# Nanobody variants against the helix and strand edge of BolA

The surface this nanobody covers on BolA, a bacterial DNA-binding transcriptional regulator, consists of one face of a helix, a short loop and the β-strand that follows. The helix presents alanines and an isoleucine bordered by glutamates, and the strand has backbone groups available for hydrogen bonding.

Target sequence: MMNDVQAELEARLIAALSPTELSVMDESHLHAGHVGARGGARHFAVRIVSLKFNGLTRMAQHRLVYAAMADLMPHPIHALRIESIATLV

Starting nanobody: QVQLVESGGGVVQPGRSLRLSCAASGFTFSDSLVGWYRQAPGKQRELVASISPSGGTINYADSVKGRFTISRDNSKNTMYLQMNSLKPEDTAVYYCATLPKEPGTKFRFIHWGQGTQVTVSS

Structure prediction before any mutation:
Amino acid sequence: MMNDVQAELEARLIAALSPTELSVMDESHLHAGHVGARGGARHFAVRIVSLKFNGLTRMAQHRLVYAAMADLMPHPIHALRIESIATLV
Amino acid sequence: QVQLVESGGGVVQPGRSLRLSCAASGFTFSDSLVGWYRQAPGKQRELVASISPSGGTINYADSVKGRFTISRDNSKNTMYLQMNSLKPEDTAVYYCATLPKEPGTKFRFIHWGQGTQVTVSS
Repeated sequence: MMNDVQAELEARLIAALSPTELSVMDESHLHAGHVGARGGARHFAVRIVSLKFNGLTRMAQHRLVYAAMADLMPHPIHALRIESIATLV
Repeated sequence: QVQLVESGGGVVQPGRSLRLSCAASGFTFSDSLVGWYRQAPGKQRELVASISPSGGTINYADSVKGRFTISRDNSKNTMYLQMNSLKPEDTAVYYCATLPKEPGTKFRFIHWGQGTQVTVSS
């Protein structure tokens, strides 16, 4: 089992997307009792600014985020709430 | 307050080496992801290398893999970048960066140093 799931998520997002702004918040406590939270699965909110999002639809931007951490889902990470932001040209 | 201070930059000939240091204070360094970014004139800042708090996960940009080595010394609150086989395209301002783990906050934000210039030219 991974000792620090949030740190691993952060490292993967940085490695894949070279963000100039990144904030990650653990929201697992907000989902206690939901089916998706059973077994200690984690929920995170991510705000990420990256030039790699430039020219992409919101759906394509989110796909890049999921691709960076796909093997961490659905365990230990059950869900992400994503705010993806392209840099201004 | 978070402070990151880069040192070790300079002007070198192609094929030479430099070692950059990043001195950190104002946060729990040993619990924080740290890394190096660089920005060449007229270009956007790009990741060079990152290293997890424990040192167990290390990532490099493809353009530096095999030539650069990131490391950290948690006892000294210092991160390093050993840059070997330097090329003109490595010329940039190099920034250390961290995503500090701060108790009592909802968010963790990336923080930057002031940068150190590396110039590789003949």

All structures here are predicted, and each effect reflects how the model scores the interface, with nothing measured. Residues are numbered sequentially along each chain, without an antibody numbering scheme. Each candidate carries one mutation and is compared with the working design, the best variant up to that point.

## The helix face and adjoining loop

The first candidate changes leucine 99 to tryptophan in the binder's CDR3, where the leucine rests against target Glu10 and Leu22. Predicted affinity rises sharply, and this becomes the working design. Trp99 lies against target Ile14 and forms a hydrogen bond to the backbone of Pro19 in the target's loop. Tryptophan probably suits this spot because it combines a broad nonpolar ring with a hydrogen bond donor.

The pose also shifts, so the benefit may be spread across the interface. Binder Tyr37 trades its hydrogen bond to the Pro19 backbone for one to target Ser18, and binder Thr57 gains a hydrogen bond to target Glu8 and a contact with Ala11. Binder Gln44 and Leu47 lose touch with target Leu51 and Ile14, respectively.

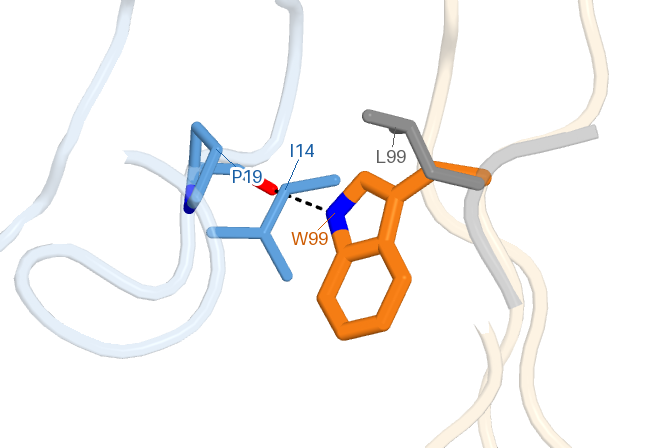
Leucine 99 (gray) to tryptophan (orange) beside target Ile14 and Pro19 (blue), with the old binder laid onto the new pose. Only one of the repeated predictions is pictured each time, with dashes for its possible hydrogen bonds; some don't hold up in repeat predictions, and the text doesn't count them.

In CDR1, Leu33 touches Ala11 and Ile14 on the target helix. Changing leucine 33 to phenylalanine is predicted to strengthen binding, and the mutation is carried forward. The ring keeps those contacts and extends to target Ala7 and Glu10. Small alanine side chains leave this part of the helix fairly flat, and an aromatic face likely covers it better than a branched side chain does.

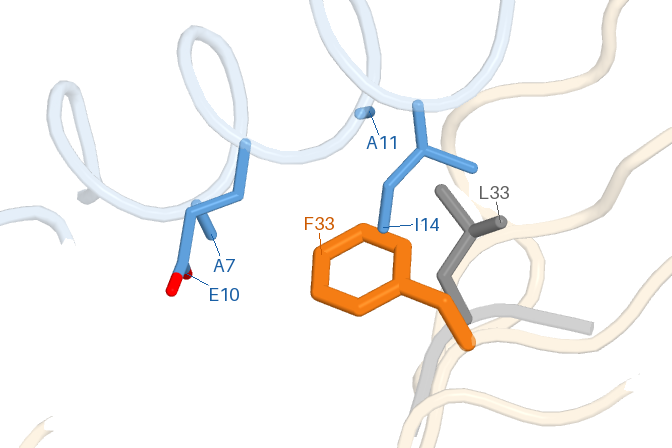
Leucine 33 to phenylalanine, with target Ala7, Glu10, Ala11 and Ile14.

## The start of the strand

The next mutation is isoleucine 110 to proline in CDR3. In the working design, Ile110 sits against target Thr20, and their backbones share a hydrogen bond. The candidate scores far below the working design and is set aside. The model cannot place it reliably, so there are no new contacts to read. Proline lacks a backbone NH and restricts the shape of the chain, either of which could disrupt pairing with the target strand.

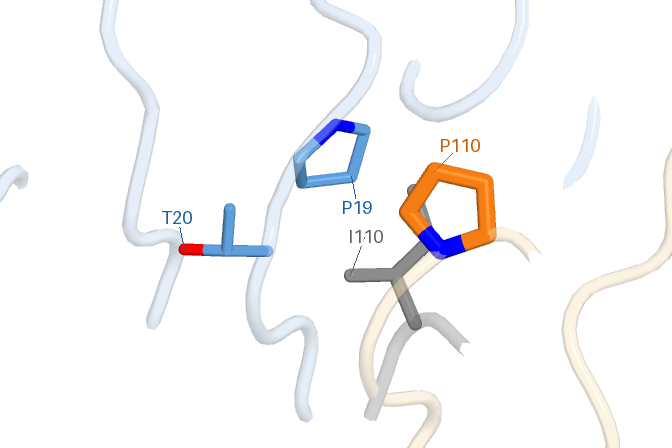
Isoleucine 110 to proline, with target Pro19 and Thr20.

Its neighbor in the binder, Phe109, leans on target Glu21. With phenylalanine 109 changed to arginine, predicted affinity stays about level, and the working design keeps phenylalanine. Arginine preserves the contact and adds a salt bridge to Glu21. The pair may earn little because both charges must give up favorable interactions with water to meet.

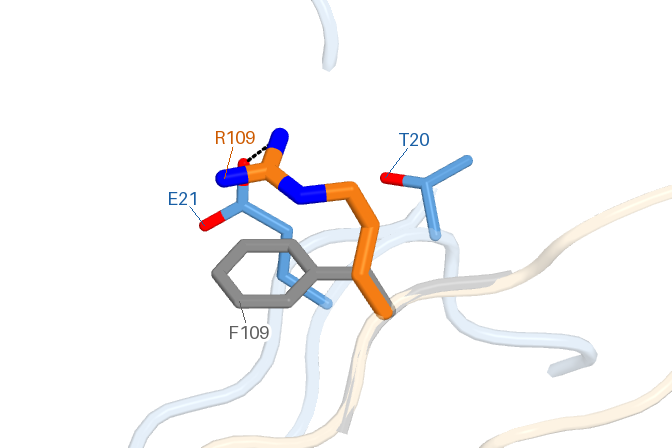
Phenylalanine 109 to arginine, with target Thr20 and Glu21.

## CDR1 over the helix

Binder Phe33 spans target Ala7, Glu10, Ala11 and Ile14, and the next candidate changes phenylalanine 33 to tryptophan. Predicted affinity falls steeply, so Phe33 stays. No dependable pose emerges for this complex. A plausible explanation is that the larger double ring cannot fit over the helix without disturbing the surrounding contacts.

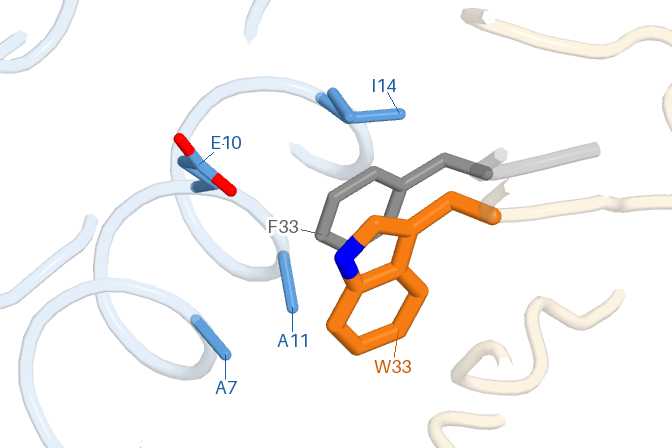
Phenylalanine 33 to tryptophan, with target Ala7, Glu10, Ala11 and Ile14.

Over the same helix patch, another candidate changes phenylalanine 33 to isoleucine. It is predicted to bind more weakly and is dropped. Isoleucine reaches only target Ala11 and Ile14, as the original leucine does. Being hydrophobic seems insufficient here, since the phenyl ring also covers Ala7 and Glu10, which both aliphatic side chains miss.

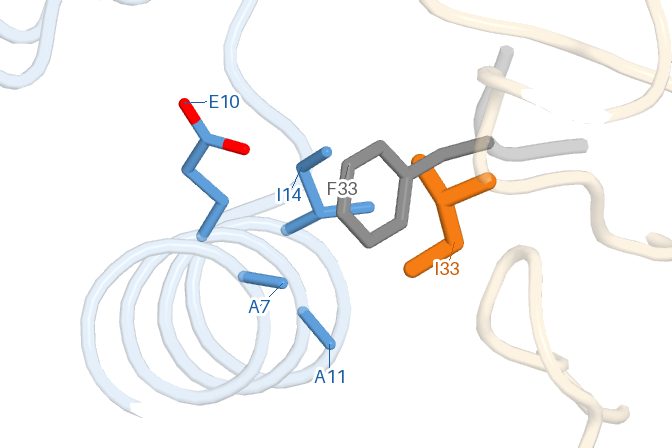
Phenylalanine 33 to isoleucine, with target Ala7, Glu10, Ala11 and Ile14.

## CDR3 along the strand and helix

Farther along the target strand, Met25 is in contact with binder Lys106. Mutating lysine 106 to asparagine gives a candidate that scores above the working design and replaces it. Asn106 only grazes the target from Leu22 to Met25, while binder Phe107 gains a contact with target Arg47. These contacts do not clearly explain the gain. It may come from removing a long, positively charged side chain from a part of CDR3 that approaches the likewise positive Arg47.

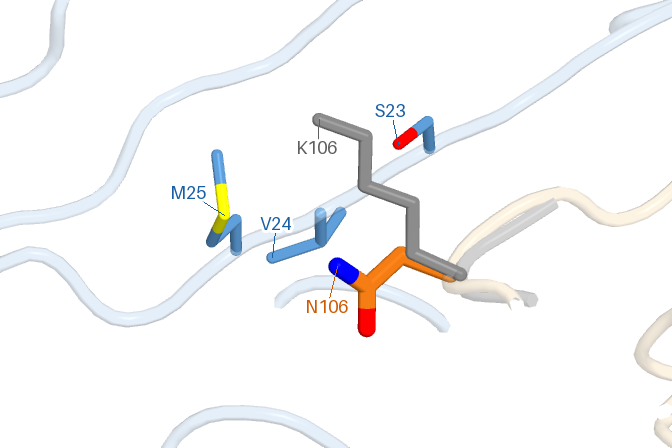
Lysine 106 to asparagine, with target Ser23, Val24 and Met25.

Binder Phe107 now lies across target Glu21, Ser23 and Arg47. Changing phenylalanine 107 to asparagine leaves predicted affinity essentially unchanged, and the mutation is not kept. A hydrogen bond to Ser23 replaces the ring's contacts, and binder Arg108 settles against target Leu22. Either these interactions offset the loss, or the ring contributes little to begin with.

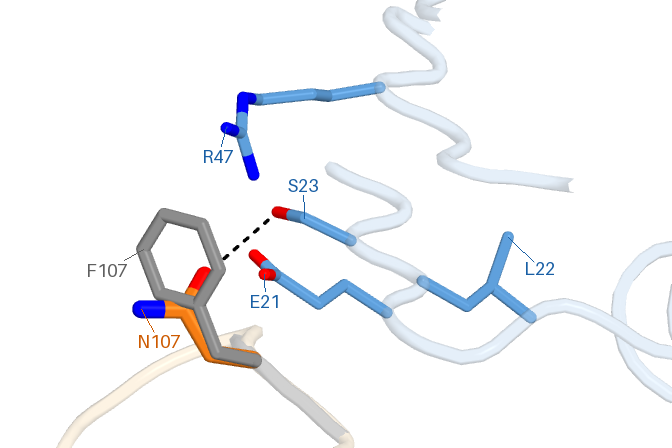
Phenylalanine 107 to asparagine, with target Glu21, Leu22, Ser23 and Arg47.

Binder Arg108 links the target's helix and strand, with a salt bridge to Glu10 and a hydrogen bond between its own backbone and that of Leu22. The mutation of arginine 108 to asparagine is predicted to weaken binding greatly, and arginine is retained. The resulting pose is too uncertain to interpret. A short, neutral side chain cannot form the salt bridge, which probably accounts for part of the loss.

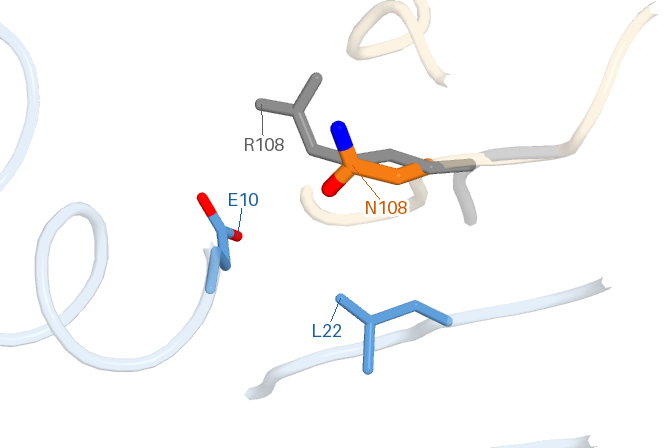
Arginine 108 to asparagine, with target Glu10 and Leu22.

The next candidate returns tryptophan 99 to leucine, replacing the ring that touches target Ile14 and bonds to the Pro19 backbone. It scores far below the working design, which keeps Trp99. Leucine contacts target Ile14 and Thr20, but its side chain offers no hydrogen bond. Elsewhere, binder Phe33 loses target Ala7, and the hydrogen bonds from binder Tyr37 and Thr57 to target Ser18 and Glu8 disappear. This suggests that tryptophan helps seat the whole nanobody.

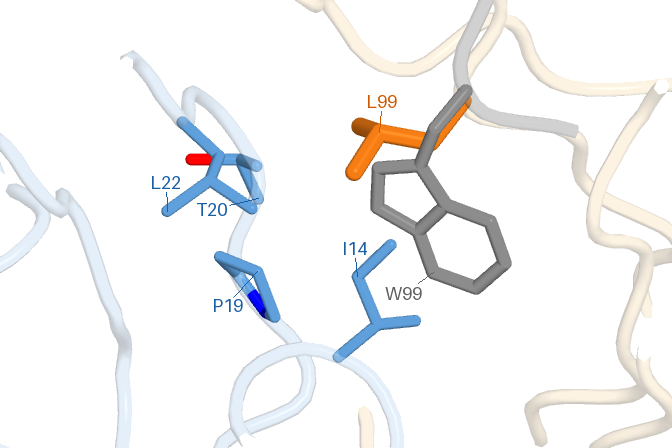
Tryptophan 99 to leucine, with target Ile14, Pro19, Thr20 and Leu22.

Another mutation, arginine 108 to serine, revisits the binder residue that pairs with target Glu10 and the Leu22 backbone. Predicted affinity falls, and the working design stands. Serine keeps the backbone hydrogen bond but lacks the salt bridge, which implies that the charge pair has value of its own. The contacts do not show why asparagine, also short and neutral, costs more than serine.

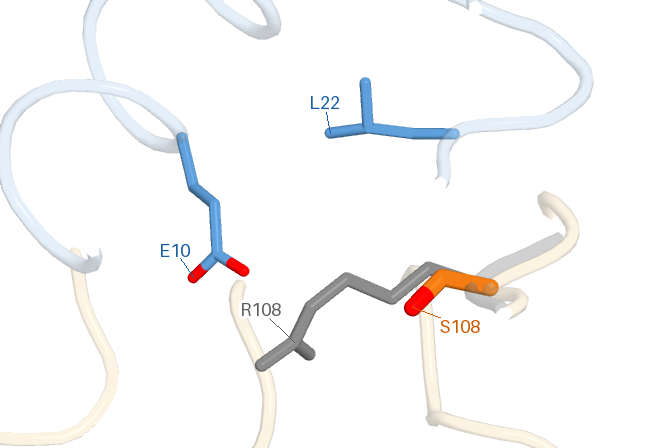
Arginine 108 to serine, with target Glu10 and Leu22.

## CDR2 and CDR1 on the helix

In CDR2, Asn59 touches target Ala15 toward the end of the helix. A candidate changing asparagine 59 to leucine scores about the same as the working design and is not adopted. Leucine meets the same alanine and picks up nothing else. A lone methyl group probably offers too little surface to reward a more hydrophobic partner.

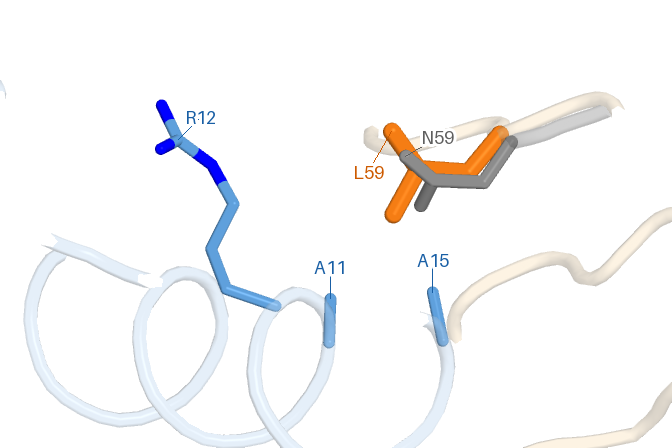
Asparagine 59 to leucine, with target Ala11, Arg12 and Ala15.

Changing asparagine 59 to aspartate puts a negative charge at that Ala15 contact while keeping nearly the same shape. Predicted affinity holds steady, and Asn59 remains. Aspartate still rests on target Ala15 and forms no salt bridge, so its charge may simply stay exposed to water.

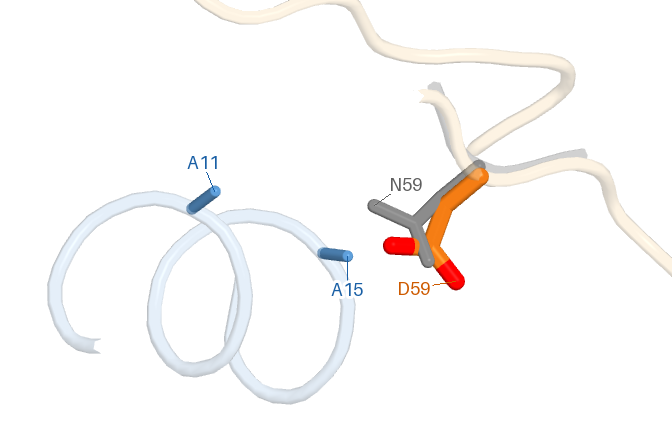
Asparagine 59 to aspartate, with target Ala11 and Ala15.

Back in CDR1, phenylalanine 33 to arginine replaces the ring covering target Ala7, Glu10, Ala11 and Ile14. This candidate is predicted to bind much more weakly and is set aside. Arg33 touches only Ile14 and makes no salt bridge with the helix glutamates. Binder Thr57 loses its hold on target Glu8 and Ala11, although binder Arg108 gains packing against Glu10. The likely problem is a flexible, charged group over a largely nonpolar patch.

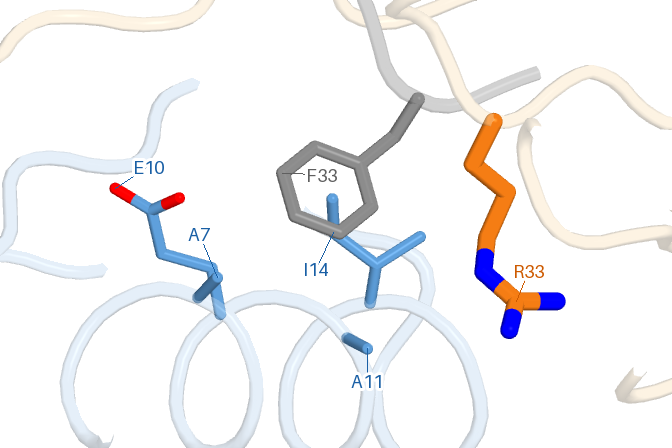
Phenylalanine 33 to arginine, with target Ala7, Glu10, Ala11 and Ile14.

## The far ends of the strand and helix

Binder Asn106 makes only glancing contact with the target strand from Leu22 to Met25. Mutating asparagine 106 to isoleucine makes no appreciable difference to predicted binding, so asparagine stays. Isoleucine fits against target Ser23 and Met25, and binder Arg108 against Leu22, while binder Phe107 loses target Arg47. Since polar and nonpolar replacements fare alike, the earlier gain at this position probably owes more to removing lysine than to any particular new contact.

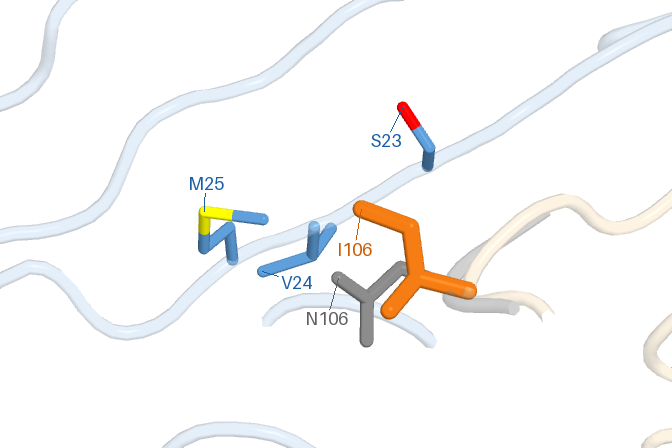
Asparagine 106 to isoleucine, with target Ser23, Val24 and Met25.

At the CDR2 contact with target Ala15, the next mutation is asparagine 59 to histidine. The candidate scores on a par with the working design and is not carried forward. Histidine touches Ala15 just as asparagine, leucine and aspartate do, suggesting that this contact asks for no specific chemistry.

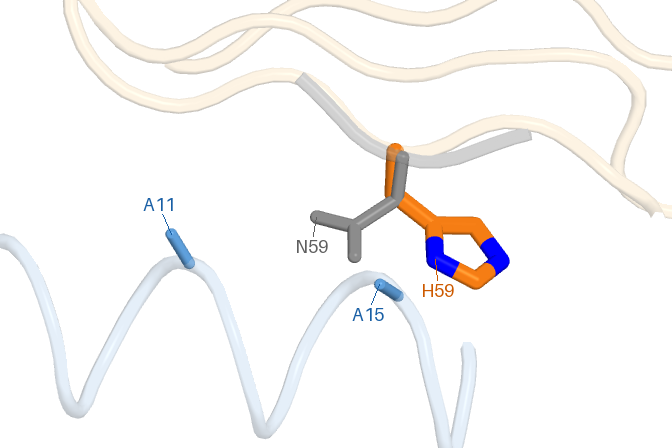
Asparagine 59 to histidine, with target Ala11 and Ala15.

In CDR3, phenylalanine 107 to tyrosine adds a hydroxyl to the ring lying on target Glu21, Ser23 and Arg47. Predicted affinity hardly moves, and Phe107 is kept. Tyrosine stays against Ser23 and Arg47, loses the Glu21 contact and gains no hydrogen bond to the target. Together with the asparagine result, this points to a tolerant position.

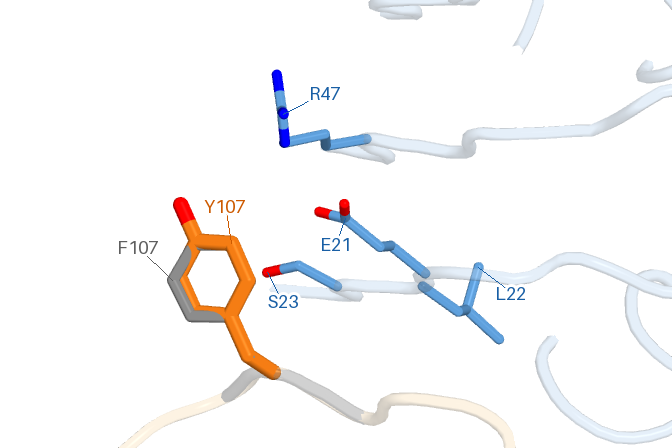
Phenylalanine 107 to tyrosine, with target Glu21, Leu22, Ser23 and Arg47.

## The whole interface

The best design of the series combines leucine 33 to phenylalanine, leucine 99 to tryptophan and lysine 106 to asparagine. It is predicted to bind far more tightly than the starting nanobody, and its interface is modelled with confidence.

Final nanobody: QVQLVESGGGVVQPGRSLRLSCAASGFTFSDSFVGWYRQAPGKQRELVASISPSGGTINYADSVKGRFTISRDNSKNTMYLQMNSLKPEDTAVYYCATWPKEPGTNFRFIHWGQGTQVTVSS

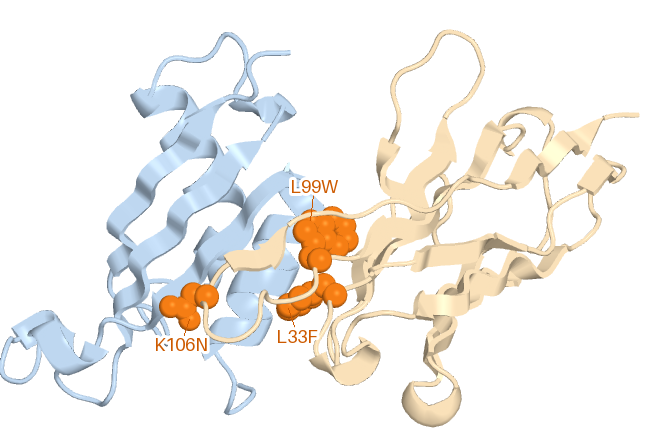
The final complex, with BolA in pale blue, the nanobody in pale orange and the side chains that differ from the start as orange spheres.

The predictions favor a binder that covers the BolA helix with well-fitted aromatic rings and pairs its CDR3 backbone with the adjacent strand. At binder position 99 they favor tryptophan, which contacts target Ile14, bonds to the Pro19 backbone and appears to support the hydrogen bonds of binder Tyr37 and Thr57. At position 33 they favor phenylalanine: leucine and isoleucine cover less of the helix, and tryptophan and arginine score far lower.

Along the strand, the preferred arrangement has binder Arg108 and Ile110 making backbone hydrogen bonds to target Leu22 and Thr20, with the arginine also reaching target Glu10. The predictions argue against short, neutral side chains at 108, proline at 110 and lysine at 106, where uncharged asparagine and isoleucine serve about equally. Binder positions 59, 107 and 109 accept every substitution tried, and a new hydrogen bond at 107 or salt bridge at 109 brings no clear predicted gain.